# Mutating a minibinder against immunity protein Imm1

The target is immunity protein Imm1 from Micromonosporaceae.

Target sequence: MSYIVSWDGPSAEEPDRGNEVPVSTAQELDLVLDRVNAQAAAENLPYAVQIHQPGRHGAIMIGIGHPERSFVDWLDRSQPHGSGNRYATDPDLPPVSEAIAFDFYGDWTEMPPERTRISPERAREAAREYLHTGQQPSLAWVAG

Starting binder: MRKKPITKKLFERIMALIPEVREELDPDFVYEAMNEKLGDKAPYEIYDLSDEILHELLEEKRR

Predicted structure:
């Protein structure tokens, strides 16, 4: 089963689409996320990364490139009015004192500190879980 | 309030999640409608708020 990993990037062959890389295994996913992390370090700006299955309504979006903090958004477009959408939180990880900006496909946006209460390691674990199950990862979720 | 266009890259990510919209609606019309309603919103808000707009547009088309 194939998933598409996408993020903003100057090397995209189609400027309106950004980077898009198909992955089928956790190993392939981790290699792509390592590539995003290296790009973020080189540009000193972390990225929002969408992971979805072609033709499906669900997706996960994660933050990659900040050494200590990420975000995880679960996007469920099969539910009306955004009612299935969630963001993850780790109750043991306090909000940051200064908001962290992420590159959302060319829109550099500070995330509210409450939304970055998750580590990059846990965000990547969630992405691997999504790849394995096709379902919402098991995290502590907050409605939108 | 000053509106900022949704980037084309972000728009394409949203459209990838709703195949019916891509199949049934003109993408230029959808992009215009989304920018009119959501051009002042942050990207993480746009994913949530666009769902209602996109479903309304599909319902209108299907009538």
């Amino acid at each position: 089963m194939s998933y598409i990993v996408s993020w903003d990037g100057p090397s995209a062959e189609e400027p309106d689409r950004g980077n898009e890389v198909p992955v089928s295994t956790a190993q392939e996913l981790d290699l792509v996320l390592d590539r995003v992390n290296a790009q973020a370090a080189a540009e000193n700006l972390p990225y929002a990364v969408q992971i979805h299955q072609p033709g499906r309504h669900g997706a996960i979006m994660i933050g990659i490139g900040h050494p200590e903090r990420s975000f995880v958004d679960w996007l469920d477009r099969s539910q009306p009015h955004g009612s299935g959408n969630r963001y993850a939180t780790d109750p043991d990880l306090p909000p940051v004192s200064e908001a962290i900006a992420f590159d959302f496909y060319g829109d550099w946006t500070e995330m509210p500190p409450e939304r970055t209460r998750i580590s990059p390691e846990r965000a990547r674990e969630a992405a691997r879980e999504y790849l394995h199950t096709g379902q919402q990862p098991s995290l502590a979720w907050v409605a939108g | 309030m000053r509106k900022k266009p949704i980037t084309k890259k972000l728009f394409e990510r949203i459209m990838a999640l709703i195949p019916e919209v891509r199949e049934e609606l003109d993408p230029d019309f959808v992009y215009e409608a989304m920018n009119e309603k959501l051009g002042d919103k942050a990207p993480y808000e746009i994913y949530d708020l666009s769902d209602e707009i996109l479903h309304e547009l599909l319902e209108e088309k299907r009538r």

All structures and binding effects described here are computed by a model, not measured.

## The first helix and the aromatic contacts

The first variant carries L10N, in the binder's first helix, where Leu10 rests against the target's Tyr105. As far as predicted binding goes, L10N is detrimental. Asn10 still reaches Tyr105, but a polar amide probably suits the ring less well than leucine does. Farther away, the salt bridge from binder Asp51 to target Arg77 also disappears. The starting binder remains the working design.

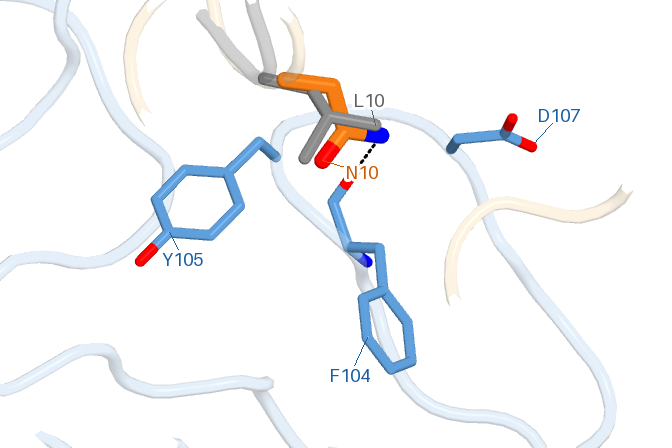
L10N near target Phe104, Tyr105 and Asp107, with the old side chain gray, the new one orange and target residues blue. Each close-up shows one of several predicted models, with close polar atoms joined by dashes; the text counts only contacts that most of the models share.

Y44F removes the hydroxyl from Tyr44, which lies in the fourth helix against the target's Thr109, Met111, Pro112 and Arg115. The mutation leaves predicted affinity about as it is. Phe44 keeps the same partners, suggesting that the ring does the work. With no gain, Tyr44 stays.

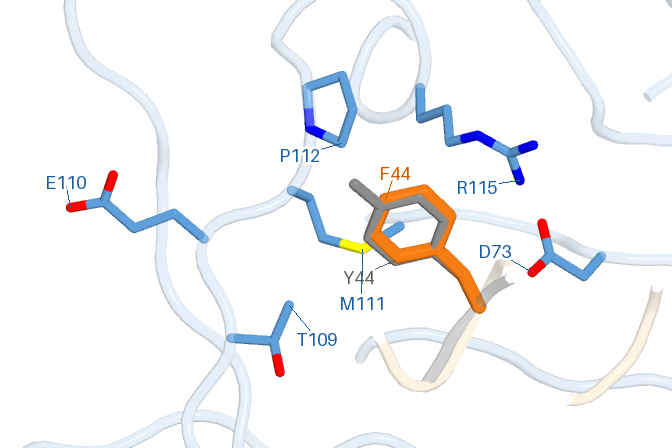
Y44F beside target Thr109, Met111, Pro112 and Arg115.

## Around the second helix and the target's strands

P19S replaces the proline at the start of the second helix, which touches target Gly55. If it is introduced, binding is expected to weaken greatly. The model cannot place this variant reliably, so its contacts are unknown. Proline's rigidity may help hold this turn in shape.

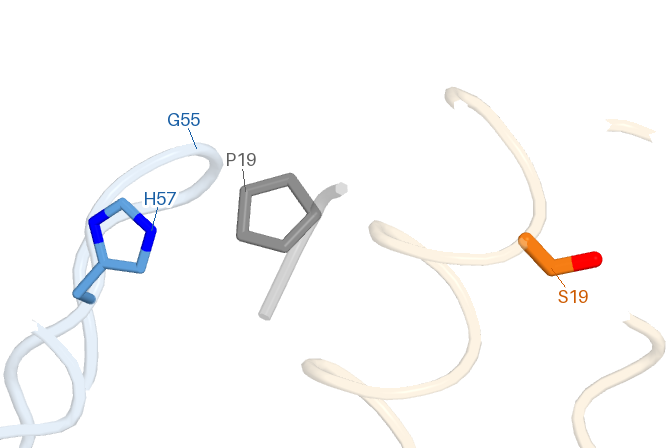
P19S near target Gly55 and His57, overlaid on the earlier pose.

The next variant combines R13E, E20P and D48F. Binder Arg13 forms a salt bridge with target Glu20 and contacts Ser6, Gln50 and Tyr105. The binder's own Glu20 hydrogen-bonds to target His57, and its Asp48 to target Asn85. Predicted affinity after these mutations stands far below that of the working design. No dependable complex emerges. Charge reversal, a helical proline or the lost hydrogen bonds could each be responsible.

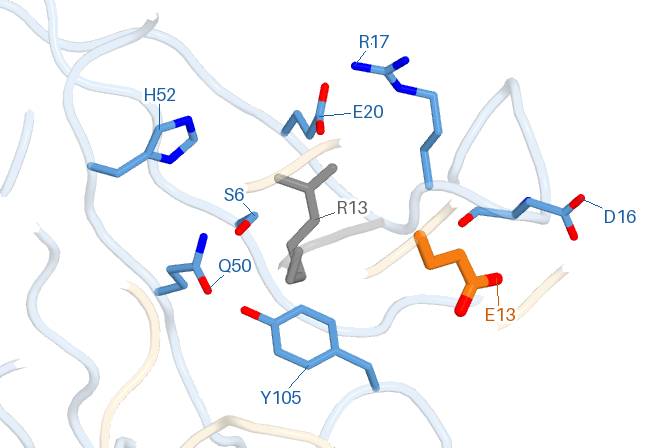
R13E among target Ser6, Arg17, Glu20, Gln50 and Tyr105, overlaid on the earlier pose.

## The fourth helix and the binder's N-terminus

L54W enlarges Leu54, a fourth-helix residue that only grazes target Arg77. With this mutation, predicted affinity drops sharply. The binding mode becomes uncertain. So faint a contact does not explain the loss, though the indole may be too bulky here.

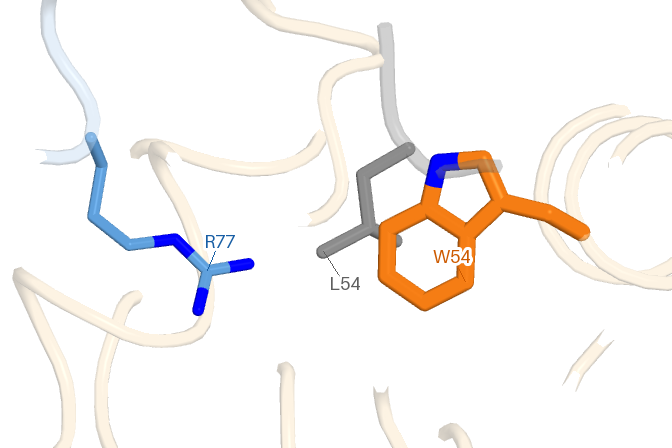
L54W beside target Arg77, overlaid on the earlier pose.

K4I, E12K and P43K come together. Binder Lys4 pairs with target Asp107, Glu12 brushes target Asp16, and Pro43 nestles against target Phe104, Asp107 and Thr109. Adding these mutations is predicted to make binding much weaker. The model finds no convincing placement. Losing the salt bridge or forcing a long lysine into proline's place might be to blame, but neither is tested alone.

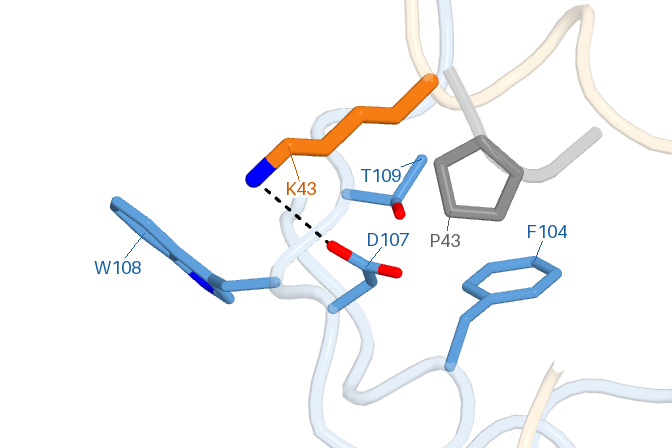
P43K near target Phe104, Asp107, Trp108 and Thr109.

Another variant joins R13G, E52F and L54W. It alters Arg13, with its salt bridge to target Glu20, along with Glu52, which leans on target His81, and Leu54, near target Arg77. For modelled binding, the combination is highly detrimental. Its pose is unresolved. L54W is already damaging alone, so little can be inferred about the other mutations.

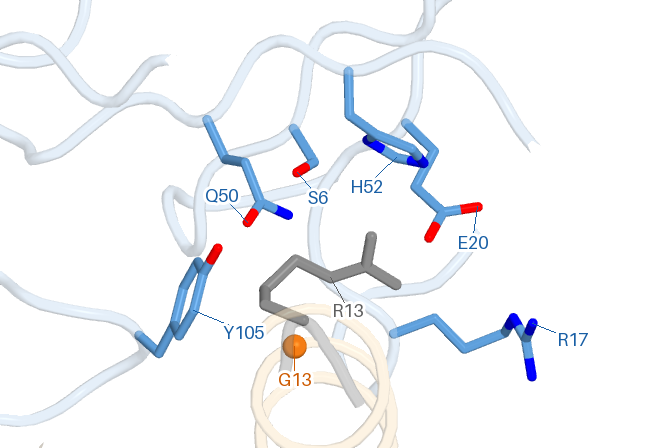
R13G among target Ser6, Arg17, Glu20, Gln50 and Tyr105.

Y47W changes the fourth-helix Tyr47, which lies on the target's Met61 and Leu75, hydrogen-bonds to Gln50 and bonds through its backbone to Arg77. This mutation improves predicted affinity. Trp47 keeps the Met61 and Leu75 contacts, although neither hydrogen bond appears in this model. The larger ring probably covers the hydrophobic patch more fully. Y47W enters the working design.

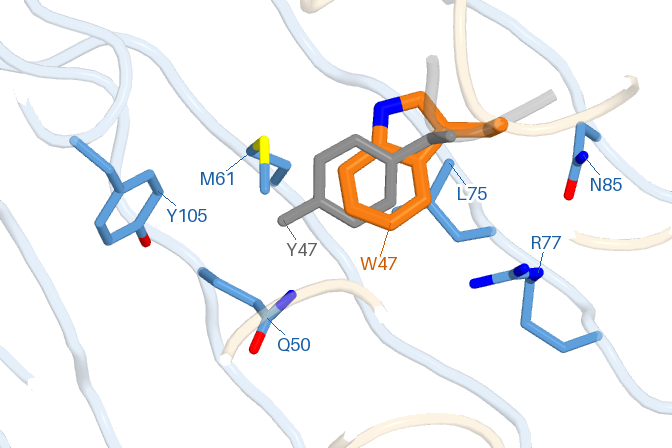
Y47W among target Gln50, Met61, Leu75 and Arg77.

## The target's Arg77 and Tyr105 loops

E52A trims binder Glu52, which touches target His81. If it is introduced, binding is predicted to weaken severely. No trustworthy pose remains, and that modest contact hardly accounts for so large an effect.

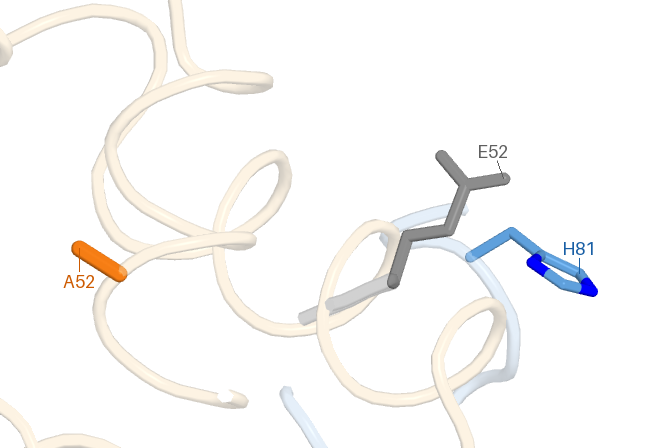
E52A beside target His81, overlaid on the earlier pose.

D51H replaces binder Asp51, which forms a salt bridge with target Arg77 and hydrogen-bonds to the backbone of His81 and Gly82. Computed affinity afterward lies far below that of the working design. The complex cannot be modelled with confidence. Histidine lacks the negative charge that suits Arg77, a likely reason for the loss.

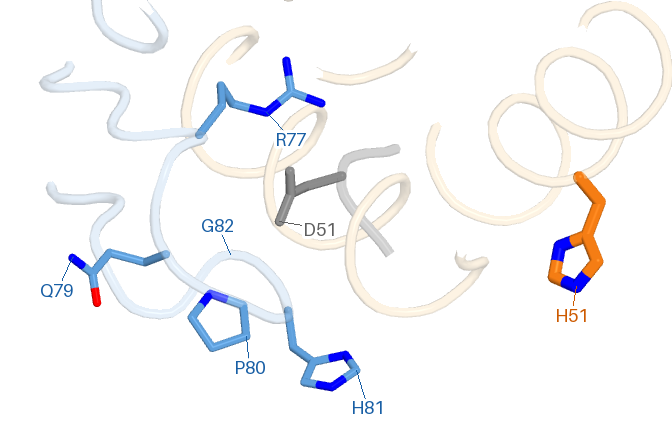
D51H near target Arg77, Gln79, His81 and Gly82, overlaid on the earlier pose.

R2I, T7V and I14V are made together. Binder Thr7 hydrogen-bonds to the backbone of target Tyr105 and touches Gly106, while Arg2 and Ile14 only skim target Asp107 and Arg77, respectively. With this set, affinity is expected to fall steeply. The binder's position is left in doubt. Valine lacks threonine's hydroxyl, which may matter, but the effects cannot be separated.

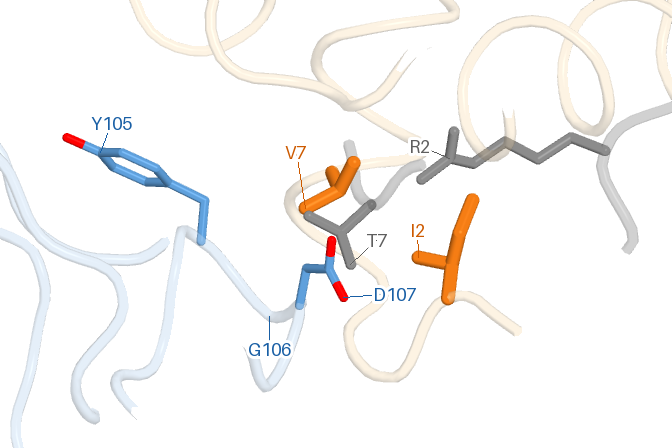
T7V and R2I near target Tyr105, Gly106 and Asp107.

L17I swaps the leucine ending the first helix for its isomer. Leu17 sits among the target's Gln50, His52, Ala59, Leu75 and Arg77. The swap should, by prediction, make binding far weaker. No reliable arrangement is found. Isoleucine branches closer to the backbone, so shape probably matters here beyond hydrophobicity.

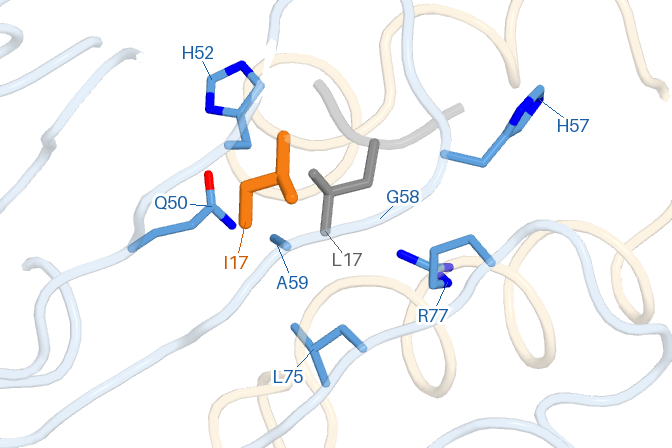
L17I among target Gln50, His52, Ala59, Leu75 and Arg77, overlaid on the earlier pose.

D51Y puts an aromatic ring in place of Asp51, the partner of target Arg77 and the nearby loop backbone. As far as predicted binding goes, it is very harmful. The model cannot settle on a complex. Like histidine, tyrosine adds bulk and removes charge, which suggests that a small acid fits best.

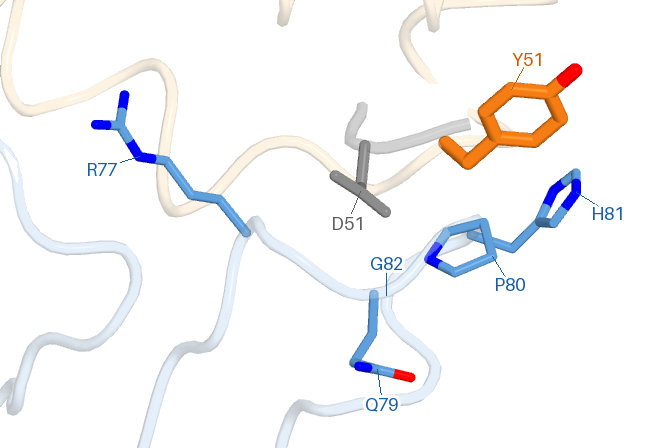
D51Y near target Arg77, Gln79, His81 and Gly82.

T7D, L17I and E52Q together alter Thr7's bond to the target's Tyr105 backbone, Leu17's seat by target Gln50 and His52, and Glu52's contact with target His81. The combination greatly weakens modelled affinity. Its placement is unreliable. L17I alone could account for this, leaving the other mutations unjudged.

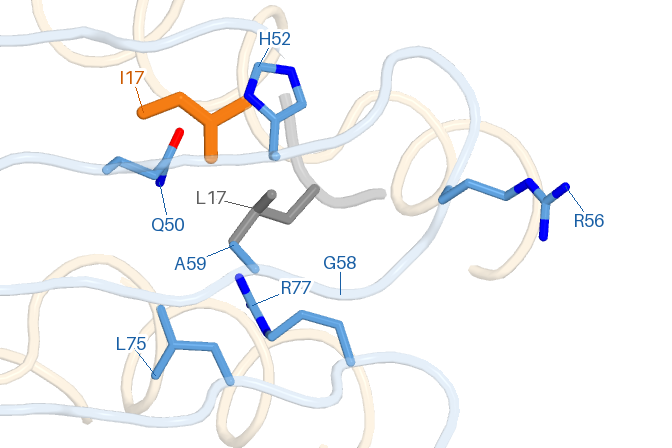
L17I among target Gln50, His52, Ala59 and Arg77, overlaid on the earlier pose.

## Charged residues on the first and fourth helices

The next variant carries E12K, R13A and E56K. In the working design, binder Glu12 forms a salt bridge with target Arg17. Binder Arg13 bonds to the target's Ser6, Gln50 and Glu20 and touches Tyr105, but also sits close to the like-charged Arg17. Binder Glu56 has no lasting target contact. If these mutations are introduced, binding is predicted to improve.

Ala13 keeps the Tyr105 contact and hydrogen-bonds to Gln50 through its backbone. Lys12 now faces the positive Arg17, and Lys56 makes no stable contact. Elsewhere, binder Lys4 regains a salt bridge to target Asp107 that was lost with Y47W, and Tyr44 reaches target Phe104. Removing the long arginine may ease crowding or repulsion, but no mutation can be credited individually. All three join Y47W in the working design.

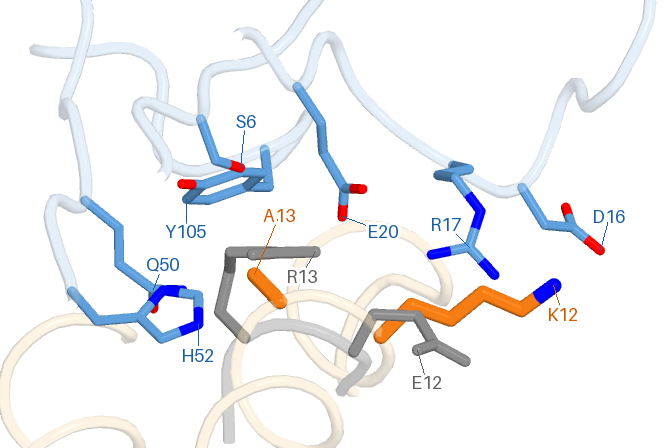
R13A and E12K near target Arg17, Glu20, Gln50 and Tyr105.

D51H is now tested in this background, where Asp51 still lies against target Arg77 in a salt bridge. Its predicted affinity stands far below that of the working design. Again the pose is uncertain, consistent with a need for the carboxylate.

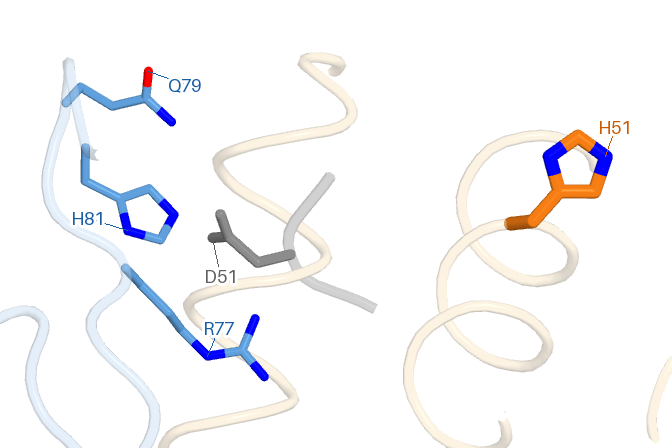
D51H near target Arg77, Gln79 and His81, overlaid on the earlier pose.

E52A also returns, with binder Glu52 now making no persistent target contact. With this mutation, computed affinity plunges. No credible complex forms in the model. Contacts do not explain the result, though Glu52 might support the binder's own structure.

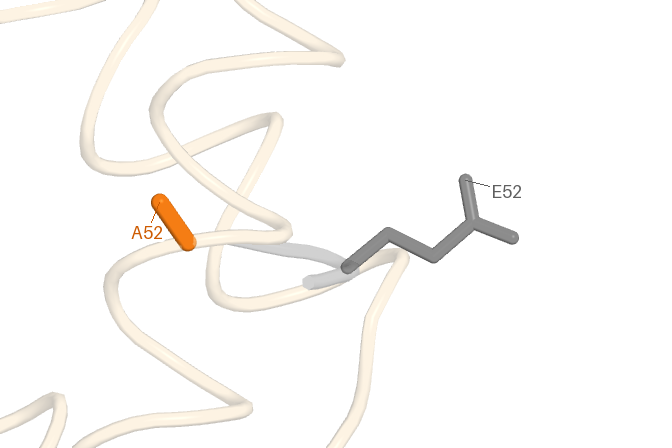
E52A overlaid on the earlier pose, with no target residue close enough to be drawn.

T7D, W47Y and D51N are combined next. Binder Thr7 bonds to the target's Tyr105 backbone, and Asp51 pairs with target Arg77. Trp47 now hydrogen-bonds to target Gln50 and spreads across Ala59, Ile60, Met61, Asp73 and Leu75. Adding these mutations is expected to make binding much weaker.

The binder shifts, and Asp7 scarcely reaches Tyr105 and Gly106. Tyr47 retains Gln50, Met61 and Leu75 but covers less of the strands. Asn51 touches Arg77 and bonds to the target's Gln79 backbone, without the salt bridge. Each loss may contribute.

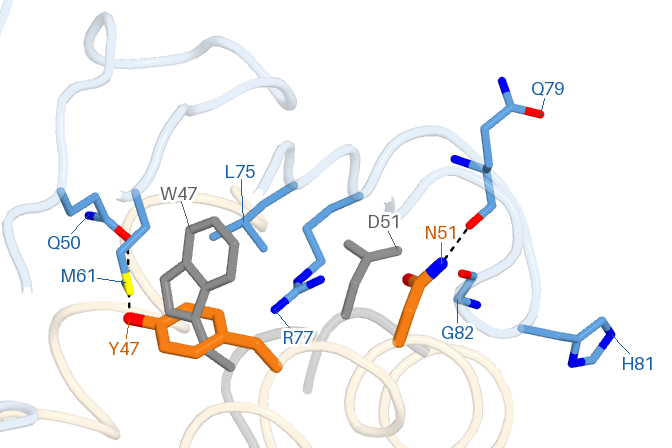
W47Y and D51N near target Gln50, Met61, Leu75, Arg77 and Gln79.

K8L, L17I and D51A alter Lys8, which touches target Asp16, Leu17, seated by target Gln50 and His52, and Asp51, paired with target Arg77. For predicted binding, the set is strongly detrimental. It yields no dependable pose. Earlier variants point to positions 17 and 51, so the effect of K8L is unknown.

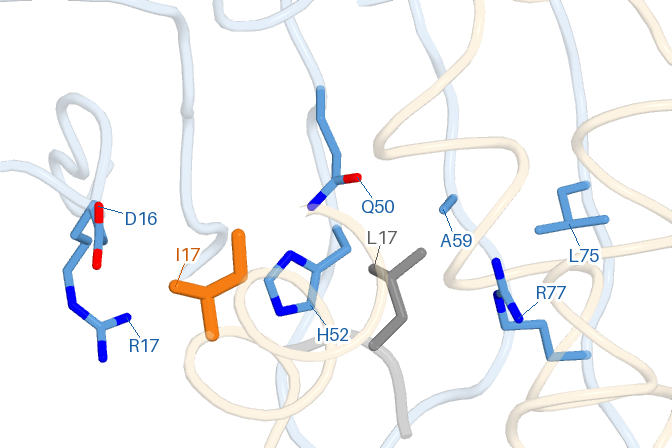
L17I among target Gln50, His52, Ala59 and Arg77, overlaid on the earlier pose.

## What the Imm1 surface asks of a binder

The best design overall carries E12K, R13A, Y47W and E56K. Its interface is modelled with confidence, and it is predicted to bind far better than the starting binder.

Final binder: MRKKPITKKLFKAIMALIPEVREELDPDFVYEAMNEKLGDKAPYEIWDLSDEILHKLLEEKRR

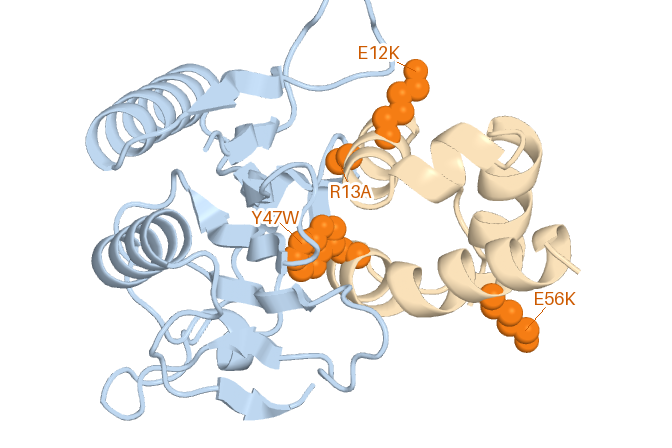
The final complex, with the target pale blue, the binder pale orange and the side chains that differ from the start as orange spheres.

The predictions favor tryptophan at binder position 47, over the target's Met61 and Leu75, and aspartate at 51, opposite target Arg77. They favor leucine at 17, by target Gln50, His52 and Ala59, and at 10, against target Tyr105. At 44, tyrosine and phenylalanine serve about equally against target Met111 and Pro112.

Binder Lys4, Thr7 and Pro43 line the target's Phe104 to Thr109 stretch, and Lys9 pairs with target Asp8, though none is tested alone. Ala13, Lys12 and Lys56 are favored only as a set.

The predictions argue against asparagine at 10, isoleucine at 17 and losing the acid at 51. They also disfavor serine at 19, alanine at 52 and tryptophan at 54, so a residue with little target contact is not necessarily free to change.